The surface that this binder covers is mostly helical, with short loops at its margins. It combines aromatic side chains, from tyrosine and tryptophan, with a positively charged arginine and polar groups from serine, threonine, asparagine and histidine. It belongs to the target, a helix-turn-helix transcriptional regulator from Nostocales, and the sequence used here may be a single domain of that protein.

Target sequence: MPMRNRIKEFVDSRGMSVYQFWQETGISRTTAYNLYNHSAQYPARDVMDAICTRYNIQPDILLKWIPAQEPKNGN

The starting design, a minibinder of 81 residues: GKEKEIPKEVKEAADKIVKEIEGDVELVIAYKKALEKLIEKLQEEVDKAEEEKKEDLLVVLDAPYYFEDALTKVLREKLSQ

Computed backbone of the complex, before any changes:
């Protein structure tokens, strides 16, 4: 059952750019770009702390759990 | 480059374009959408690269993301009024 990060959704919903996200949180370029573009990457504890601290949010809005897909009806 | 540094000439080029179009919200939106597609394609190329080179290649996204940020700031100001 895959856990996904919601960094893209969070950044987009705030009307922010990825550049702003990177600059404001102080996390590395690589981490900011990769978390935004790859929801399968999970933020390390210190990265999660930095994001939550900067935006005063709880970590639950940065994560989602996607249940396994049901078998399709032939399409 | 340093993690938080984008070359001055790259920033100036992006800022110039933004200044030229900032009065036209539809054009700013169109540029932002085109830029998002470009960023997606560039990210795909980075993803195909050898793992040991990916971090260095991510730097190619700096200019597009800076440009996107400048466009996003324009939209935020226009749409929040």
């Amino acid at each position: 059952m895959p856990m996904r990060n919601r960094i893209k959704e969070f950044v987009d919903s705030r009307g922010m750019s990825v550049y702003q996200f990177w600059q404001e949180t102080g996390i590395s370029r690589t981490t900011a770009y990769n978390l935004y573009n790859h929801s399968a990457q999970y933020p390390a504890r210190d990265v999660m702390d930095a994001i939550c601290t900067r935006y005063n949010i709880q970590p639950d809005i940065l994560l989602k759990w996607i249940p396994a897909q049901e078998p399709k009806n032939g399409n | 480059g340093k993690e938080k540094e984008i070359p001055k000439e790259v920033k100036e080029a992006a800022d110039k374009i933004v200044k030229e179009i900032e009065g036209d919200v539809e054009l700013v939106i169109a540029y932002k959408k085109a830029l998002e597609k470009l960023i997606e394609k560039l990210q795909e190329e980075v993803d195909k690269a050898e793992e040991e080179k990916k971090e260095d290649l991510l730097v190619v996204l700096d200019a597009p993301y800076y440009f996107e940020d400048a466009l996003t700031k324009v939209l935020r100001e226009k749409l929040s009024q």

All structures and outcomes here are computed, and no predicted effect on binding has been checked by experiment.

In the starting model, the binder's third helix supplies most of the interface. Its Leu58, Leu61 and Tyr65 gather around target Tyr33, its Asp62 forms a salt bridge with target Arg29, and its Tyr66 rests against target Tyr19. Farther along, binder Asp69 hydrogen bonds to target Ser17, and binder Arg76 to target Gly15 and Gln20. The binder's second helix reaches target Asn37 and His38, while its N-terminal loop meets target Arg29 and Tyr19. Each round makes one or more replacements in the binder and is judged against the parent sequence, meaning the best design up to that point.

Round 1 makes the replacement p.Asp24Asn, which outperforms the starting design in silico. This binder loop position has no lasting contact with the target as either residue. The change removes a negative charge while keeping nearly the same shape, but the contacts do not explain the gain. The variant becomes the parent sequence.

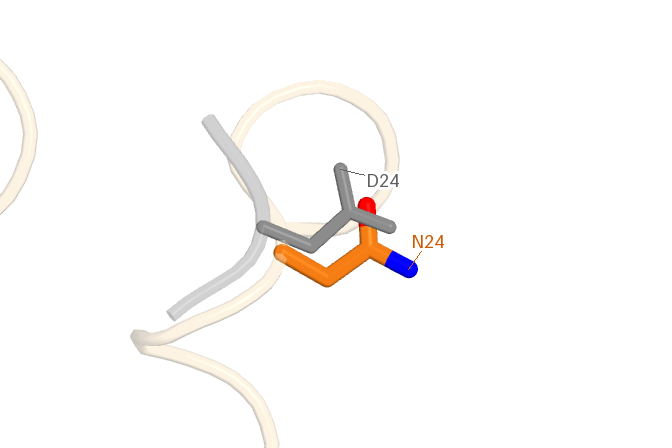
The binder's p.Asp24Asn, with the old side chain in gray and the new in orange; target residues, blue in the close-ups, are here too distant to be drawn. Here and below, any dashes link polar atoms that lie close in one sampled model; the discussion ignores those that don't recur across predictions.

Round 2 combines p.Val28Ile, p.Asp47Glu and p.Glu68Lys, and outperforms the parent sequence in silico by a wide margin. In the binder's second helix, position 28 stays clear of the target, and the longer Glu47 keeps the hydrogen bond that aspartate makes to target His38. In the third helix, Glu68 grazes target Val18, whereas Lys68 has no regular partner.

Contacts also shift elsewhere. Binder Glu3 gains a salt bridge to target Arg29, and binder Glu55 settles against target Thr30. Binder Asp62 gains packing with target Tyr19 but gives up its packing with target Arg29 and its hydrogen bond to target Tyr33, and binder Gln43 eases away from target Asn37. No single replacement can take the credit, and all three are carried forward.

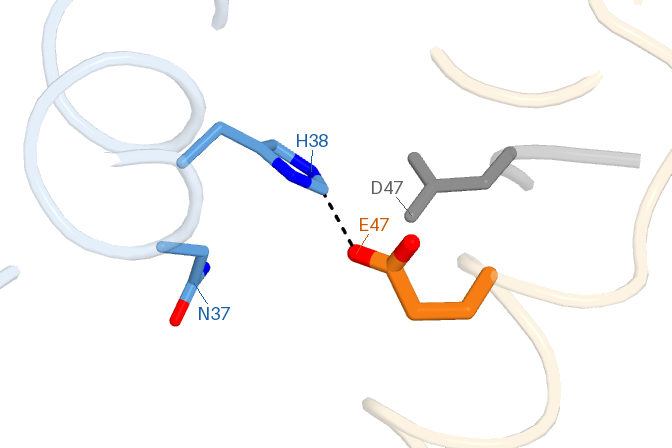
The binder's p.Asp47Glu beside target Asn37 and His38.

Round 3 tries p.Tyr65His, which underperforms in silico. In the third helix, binder Tyr65 lies across target Ser17, Val18, Tyr19 and Tyr33. Histidine keeps all but the Ser17 contact, and binder Glu55 also leaves target Thr30. The smaller ring probably covers this patch less fully, and tyrosine stays.

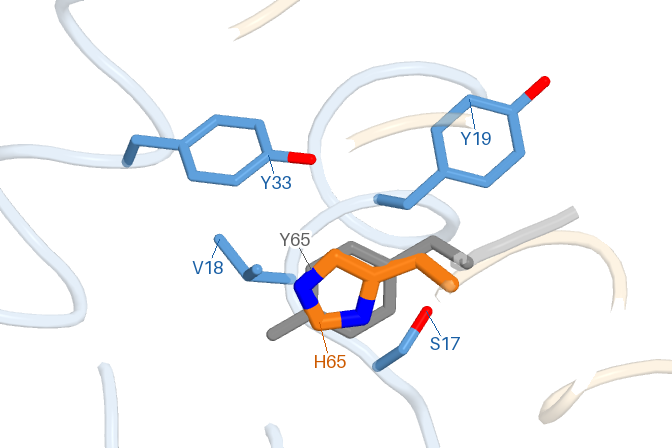
The binder's p.Tyr65His with target Ser17, Val18, Tyr19 and Tyr33.

In round 4, p.Lys4Phe, p.Val59Trp and p.Asp69Tyr together underperform heavily in silico. In the parent sequence, the backbone of loop residue Lys4 hydrogen bonds to target Arg29; on the third helix, Val59 brushes that arginine and Asp69 hydrogen bonds to target Ser17. With bulky aromatics at all three positions, the binder cannot be placed reliably on the target. There are thus no new contacts to interpret, and the set is dropped without showing which member is responsible.

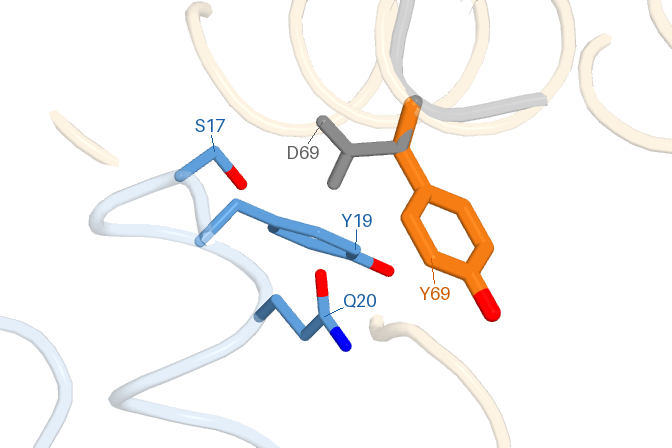
The binder's p.Asp69Tyr near target Ser17, Tyr19 and Gln20, with the variant laid onto the earlier design's pose.

Round 5 introduces p.Asp62Leu, and the variant greatly underperforms in silico. Binder Asp62, in the third helix, sits against target Tyr19 and Trp22 and pairs its charge with target Arg29. Leucine has a similar branched shape but no charge, and the model finds no convincing bound arrangement for it. This suggests that hydrophobic contact cannot stand in for the salt bridge.

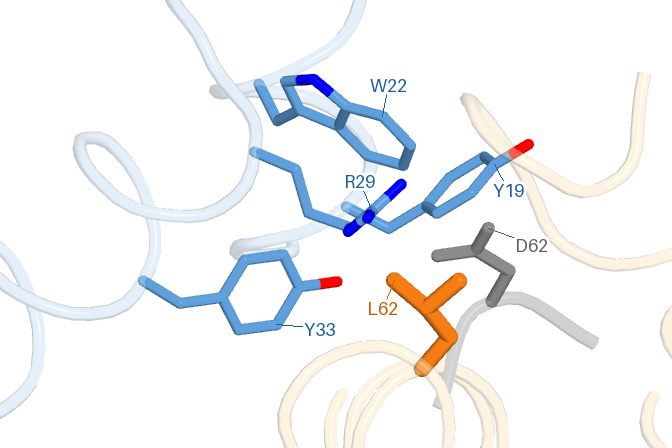
The binder's p.Asp62Leu among target Tyr19, Trp22, Arg29 and Tyr33.

Round 6 puts p.Asp62Phe at the same position and also underperforms in silico by a large margin. A phenyl ring could in principle stack with the target's aromatics or its Arg29, yet no dependable pose emerges. Both results are consistent with a need for a compact, negatively charged side chain here, and the binder keeps Asp62.

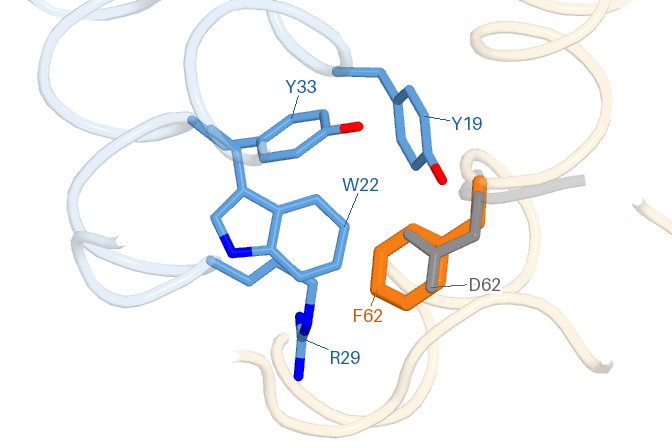
The binder's p.Asp62Phe among target Tyr19, Trp22, Arg29 and Tyr33.

With p.Glu3Ser, p.Gln43Lys and p.Leu61Val, round 7 strongly underperforms in silico. Binder Glu3, in the N-terminal loop, lies against target Trp22, Ser28 and Arg29, holding the arginine by a salt bridge and a hydrogen bond to its backbone. Serine retains only the Trp22 contact. Binder Lys43 hydrogen bonds to target Asn37, which glutamine only skims, and binder Val61 still meets target Tyr33.

Elsewhere, binder Glu55 trades target Thr30 for a salt bridge with Arg29, and binder Asp62 regains its hydrogen bond to target Tyr33. The missing Glu3 contacts are a plausible cause of the drop, though the other replacements may contribute. None is kept.

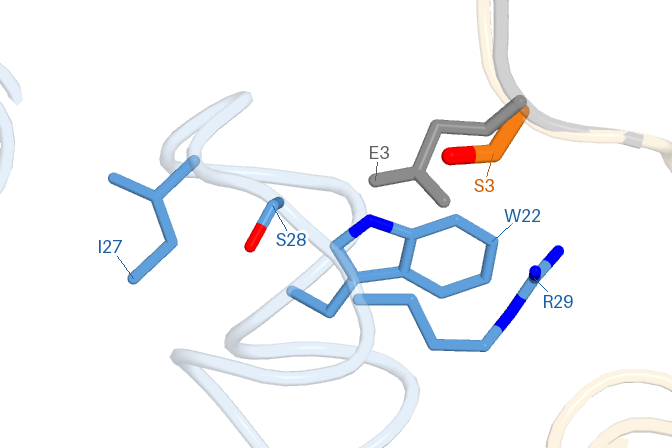
The binder's p.Glu3Ser with target Trp22, Ile27, Ser28 and Arg29.

Round 8 tests p.Val59Trp alone, and it underperforms in silico. Binder Val59 only just reaches target Arg29, whereas tryptophan lies against it. Added contact is evidently no guarantee of improvement; perhaps the large ring disturbs an arginine that already has acidic partners. Valine remains. The loss is milder than in round 4, suggesting that one or both of the other replacements add to the damage there.

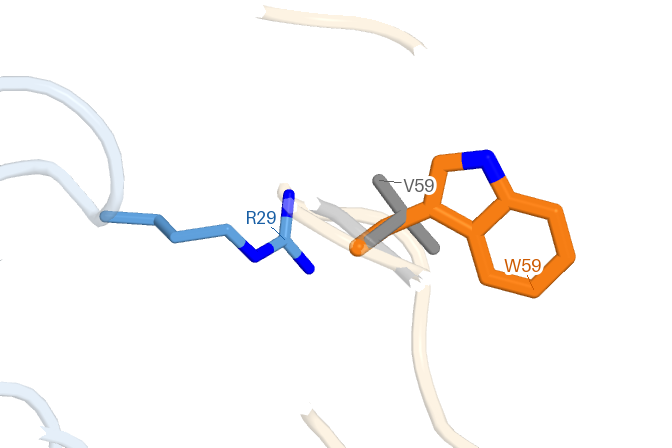
The binder's p.Val59Trp next to target Arg29.

Round 9 makes p.Asp69Ser, which underperforms severely in silico and is discarded. Binder Asp69 hydrogen bonds to target Ser17, and the serine variant has no trustworthy placement. Serine can form hydrogen bonds too, but it is shorter and neutral, so the reach or charge of the carboxylate probably matters. That reading also fits the tyrosine tried here in round 4.

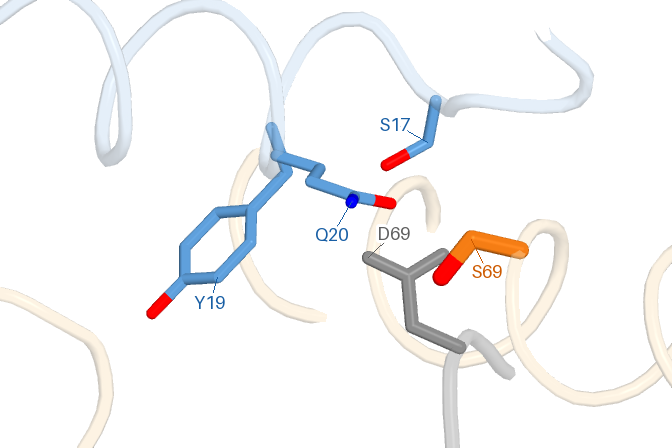
The binder's p.Asp69Ser near target Ser17, Tyr19 and Gln20.

In round 10, p.Arg76Ser underperforms the parent sequence in silico by a long way. Binder Arg76, late in the third helix, touches target Gly15 and hydrogen bonds to its backbone. Serine makes no sustained contact, so this parent sequence may depend on a long side chain to secure the edge of the interface. Serine's low preference for helices could also play a part. Arginine is retained.

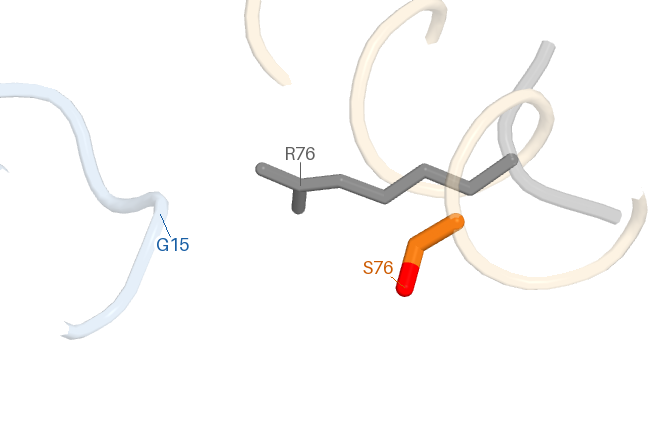
The binder's p.Arg76Ser with target Gly15.

Round 11 brings p.Leu61Phe, and the design underperforms sharply in silico. Binder Leu61, on the third helix, rests against the ring of target Tyr33, while the phenylalanine variant yields no credible pose. A likely reading is that the space suits a moderate aliphatic side chain and cannot take a larger, rigid ring. The parent sequence is unchanged.

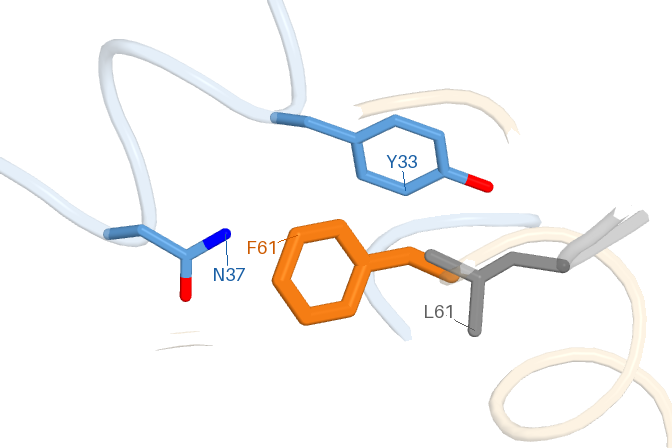
The binder's p.Leu61Phe near target Tyr33 and Asn37.

Round 12, p.Tyr66His, roughly matches the parent sequence in silico. Either ring at this third-helix position lies against target Tyr19, although the variant loses the contacts of binder Ile6 with target Tyr19 and binder Glu55 with target Thr30. Position 66 appears more tolerant of histidine than its neighbor at 65. With nothing gained, tyrosine stays.

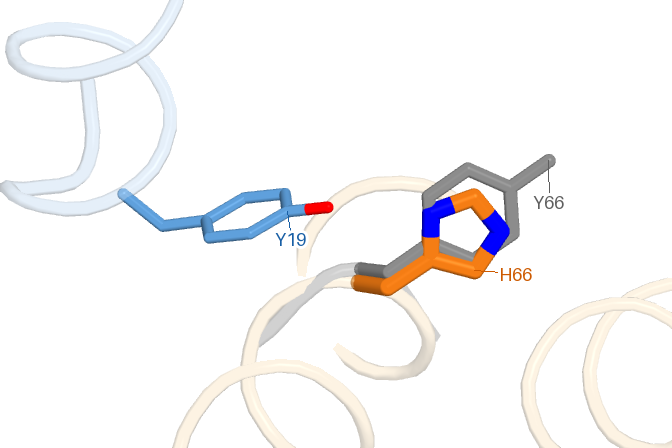
The binder's p.Tyr66His beside target Tyr19.

Round 13 joins p.Glu3Gln, p.Glu5Leu and p.Leu61Val in a variant that underperforms in silico. Binder Gln3 still touches target Arg29, but lacks glutamate's salt bridge, hydrogen bond and wider packing. In the same loop, Leu5 reaches target Trp22 where Glu5 has no stable contact, and binder Val61 keeps the contact with target Tyr33.

Binder Glu55 moves from target Thr30 to Arg29, forming a salt bridge and a backbone hydrogen bond, while binder Asp62 exchanges packing against target Trp22 for a hydrogen bond to target Tyr33. The set is dropped. Because binder positions 3 and 61 change together, as in round 7, their effects cannot be separated.

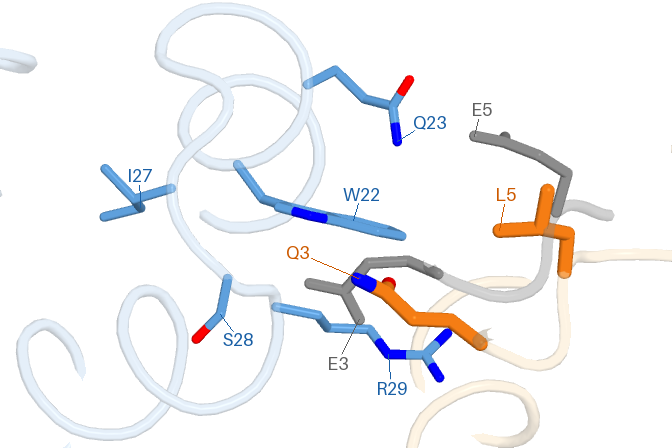
The binder's p.Glu3Gln and p.Glu5Leu with target Trp22, Gln23, Ile27, Ser28 and Arg29.

Round 14 tries p.Pro64Leu, which outperforms the parent sequence in silico. Neither residue holds a contact with the target, but the position lies within the binder's third helix. Proline lacks the amide hydrogen needed for regular helical hydrogen bonding, so leucine may let the helix present its other side chains more favorably.

In the new model, binder Asp62 gains a hydrogen bond to target Trp22 and a backbone hydrogen bond to target Tyr33. Binder Glu55 leaves target Thr30 for a salt bridge with Arg29, and binder Arg76 loosens from target Gly15. Leu64 joins the parent sequence.

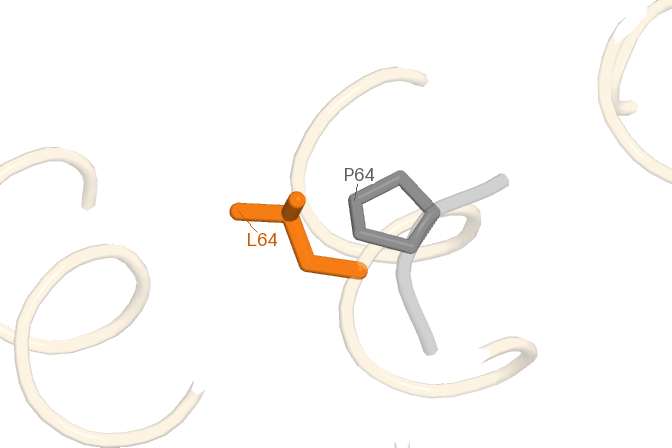
The binder's p.Pro64Leu, with no target residue near enough to be drawn.

In round 15, p.Arg76Val comes out about level with the parent sequence in silico and is not adopted. Binder Arg76 now only grazes target Gly15, so little is lost when valine makes no lasting contact. The contrast with round 10 may reflect the changed parent sequence, although serine and valine also differ chemically.

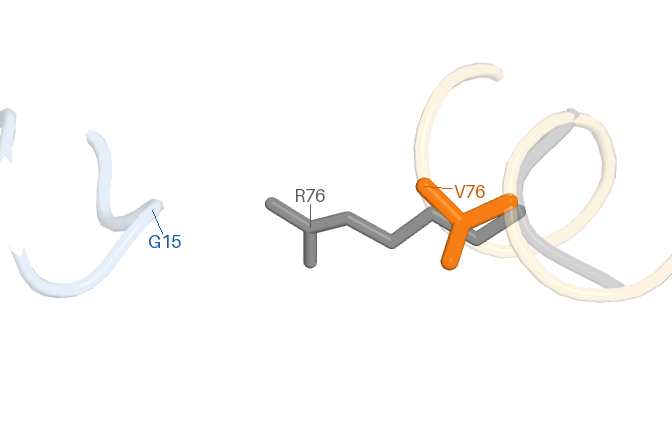
The binder's p.Arg76Val with target Gly15.

Round 16 makes p.Tyr65Phe, which greatly underperforms in silico. Binder Phe65 covers target Ser17, Val18, Tyr19 and Tyr33 just as tyrosine does, so the contacts leave the loss unexplained. The only chemical difference is the hydroxyl. Taken with the histidine result, this suggests that both ring size and a polar tip matter, and tyrosine is kept.

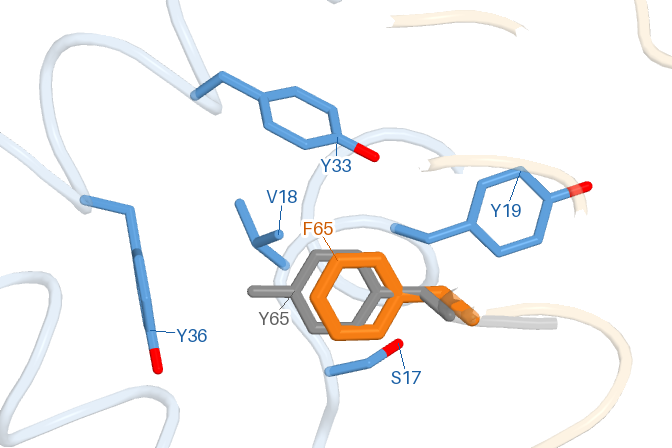
The binder's p.Tyr65Phe with target Ser17, Val18, Tyr19, Tyr33 and Tyr36.

With p.Glu3Tyr, round 17 underperforms in silico by a wide margin. Binder Glu3 lies against target Trp22 and Arg29 and engages both the charge and the backbone of the arginine, whereas tyrosine merely brushes Arg29. This replacement isolates position 3 and supports the inference that its carboxylate helps anchor the loop. Glutamate stays.

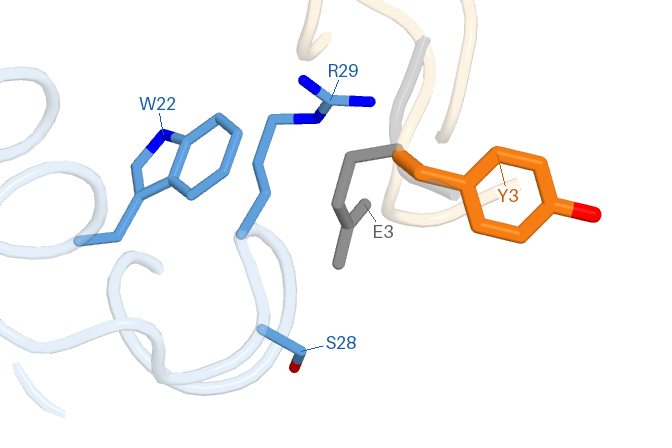
The binder's p.Glu3Tyr near target Trp22, Ser28 and Arg29.

Round 18 combines p.Glu3His, p.Leu58Phe and p.Arg76Ala, and heavily underperforms in silico. Binder His3 keeps only a glancing contact with target Arg29. On the third helix, Phe58 meets target Arg29, Thr30 and Tyr33 as leucine does, and Ala76 loses the faint contact with target Gly15. Earlier rounds make position 3 the leading suspect, but this variant cannot establish that. All three are set aside.

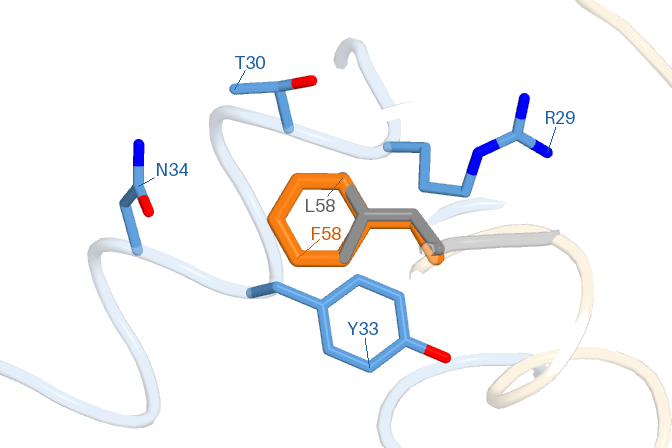
The binder's p.Leu58Phe with target Arg29, Thr30, Tyr33 and Asn34.

Round 19 introduces p.Glu55Gln, which performs about on a par with the parent sequence in silico. Binder Glu55, in the third helix, forms a salt bridge with target Arg29, while glutamine hydrogen bonds to target Thr30. The new bond may compensate, or the arginine may be adequately paired with binder Glu3 and Asp62. The replacement is not carried forward.

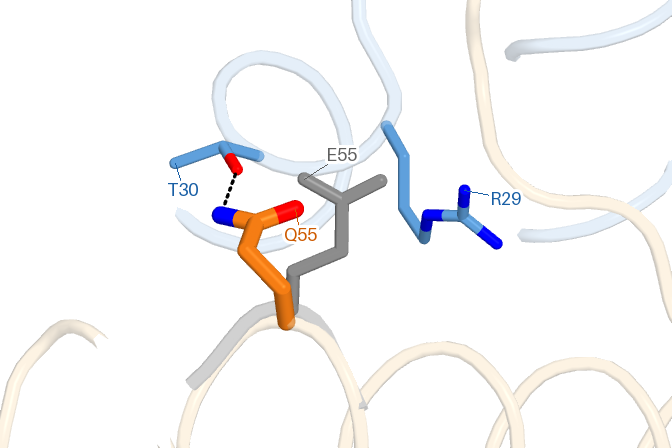
The binder's p.Glu55Gln beside target Arg29 and Thr30.

The best design overall comes from round 14 and carries p.Asp24Asn, p.Val28Ile, p.Asp47Glu, p.Pro64Leu and p.Glu68Lys. It far outperforms the starting design in silico, and its interface is predicted with confidence.

Final sequence: GKEKEIPKEVKEAADKIVKEIEGNVELIIAYKKALEKLIEKLQEEVEKAEEEKKEDLLVVLDALYYFKDALTKVLREKLSQ

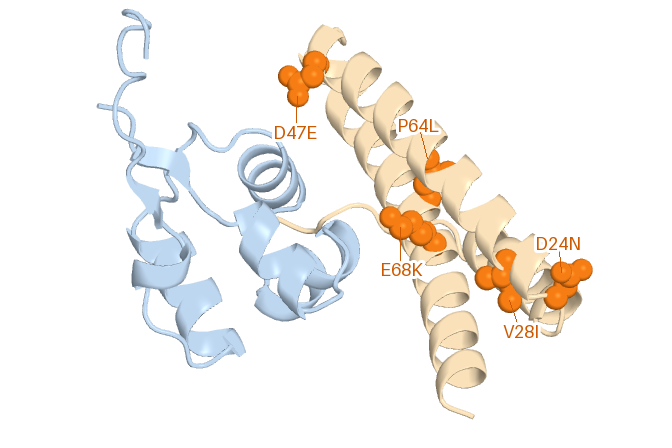
The whole final complex, with the target in pale blue, the binder in pale orange and the side chains that differ from the start as orange spheres.

For this target, the predictions favor a binder that meets target Arg29 with carboxylates, above all Glu3 from the loop and Asp62 from the third helix. Along that helix, they favor leucines at 58 and 61 against target Tyr33, though position 58 is never tested alone. They also favor tyrosine at 65, hydroxyl included, across target Ser17, Val18, Tyr19 and Tyr33, and aspartate at 69 for target Ser17. Binder positions 55 and 66 accept glutamine and histidine respectively, and position 76 accepts valine with Leu64 in place.

The models disfavor removing the acids at binder positions 3, 62 and 69, placing large aromatics at 59 or 61, and shortening Arg76 to serine while it holds the target's backbone. The predicted gains come largely from positions with little or no target contact, so the favored design keeps the central contact residues and adjusts the scaffold around them, including leucine in place of proline within the helix that carries the interface.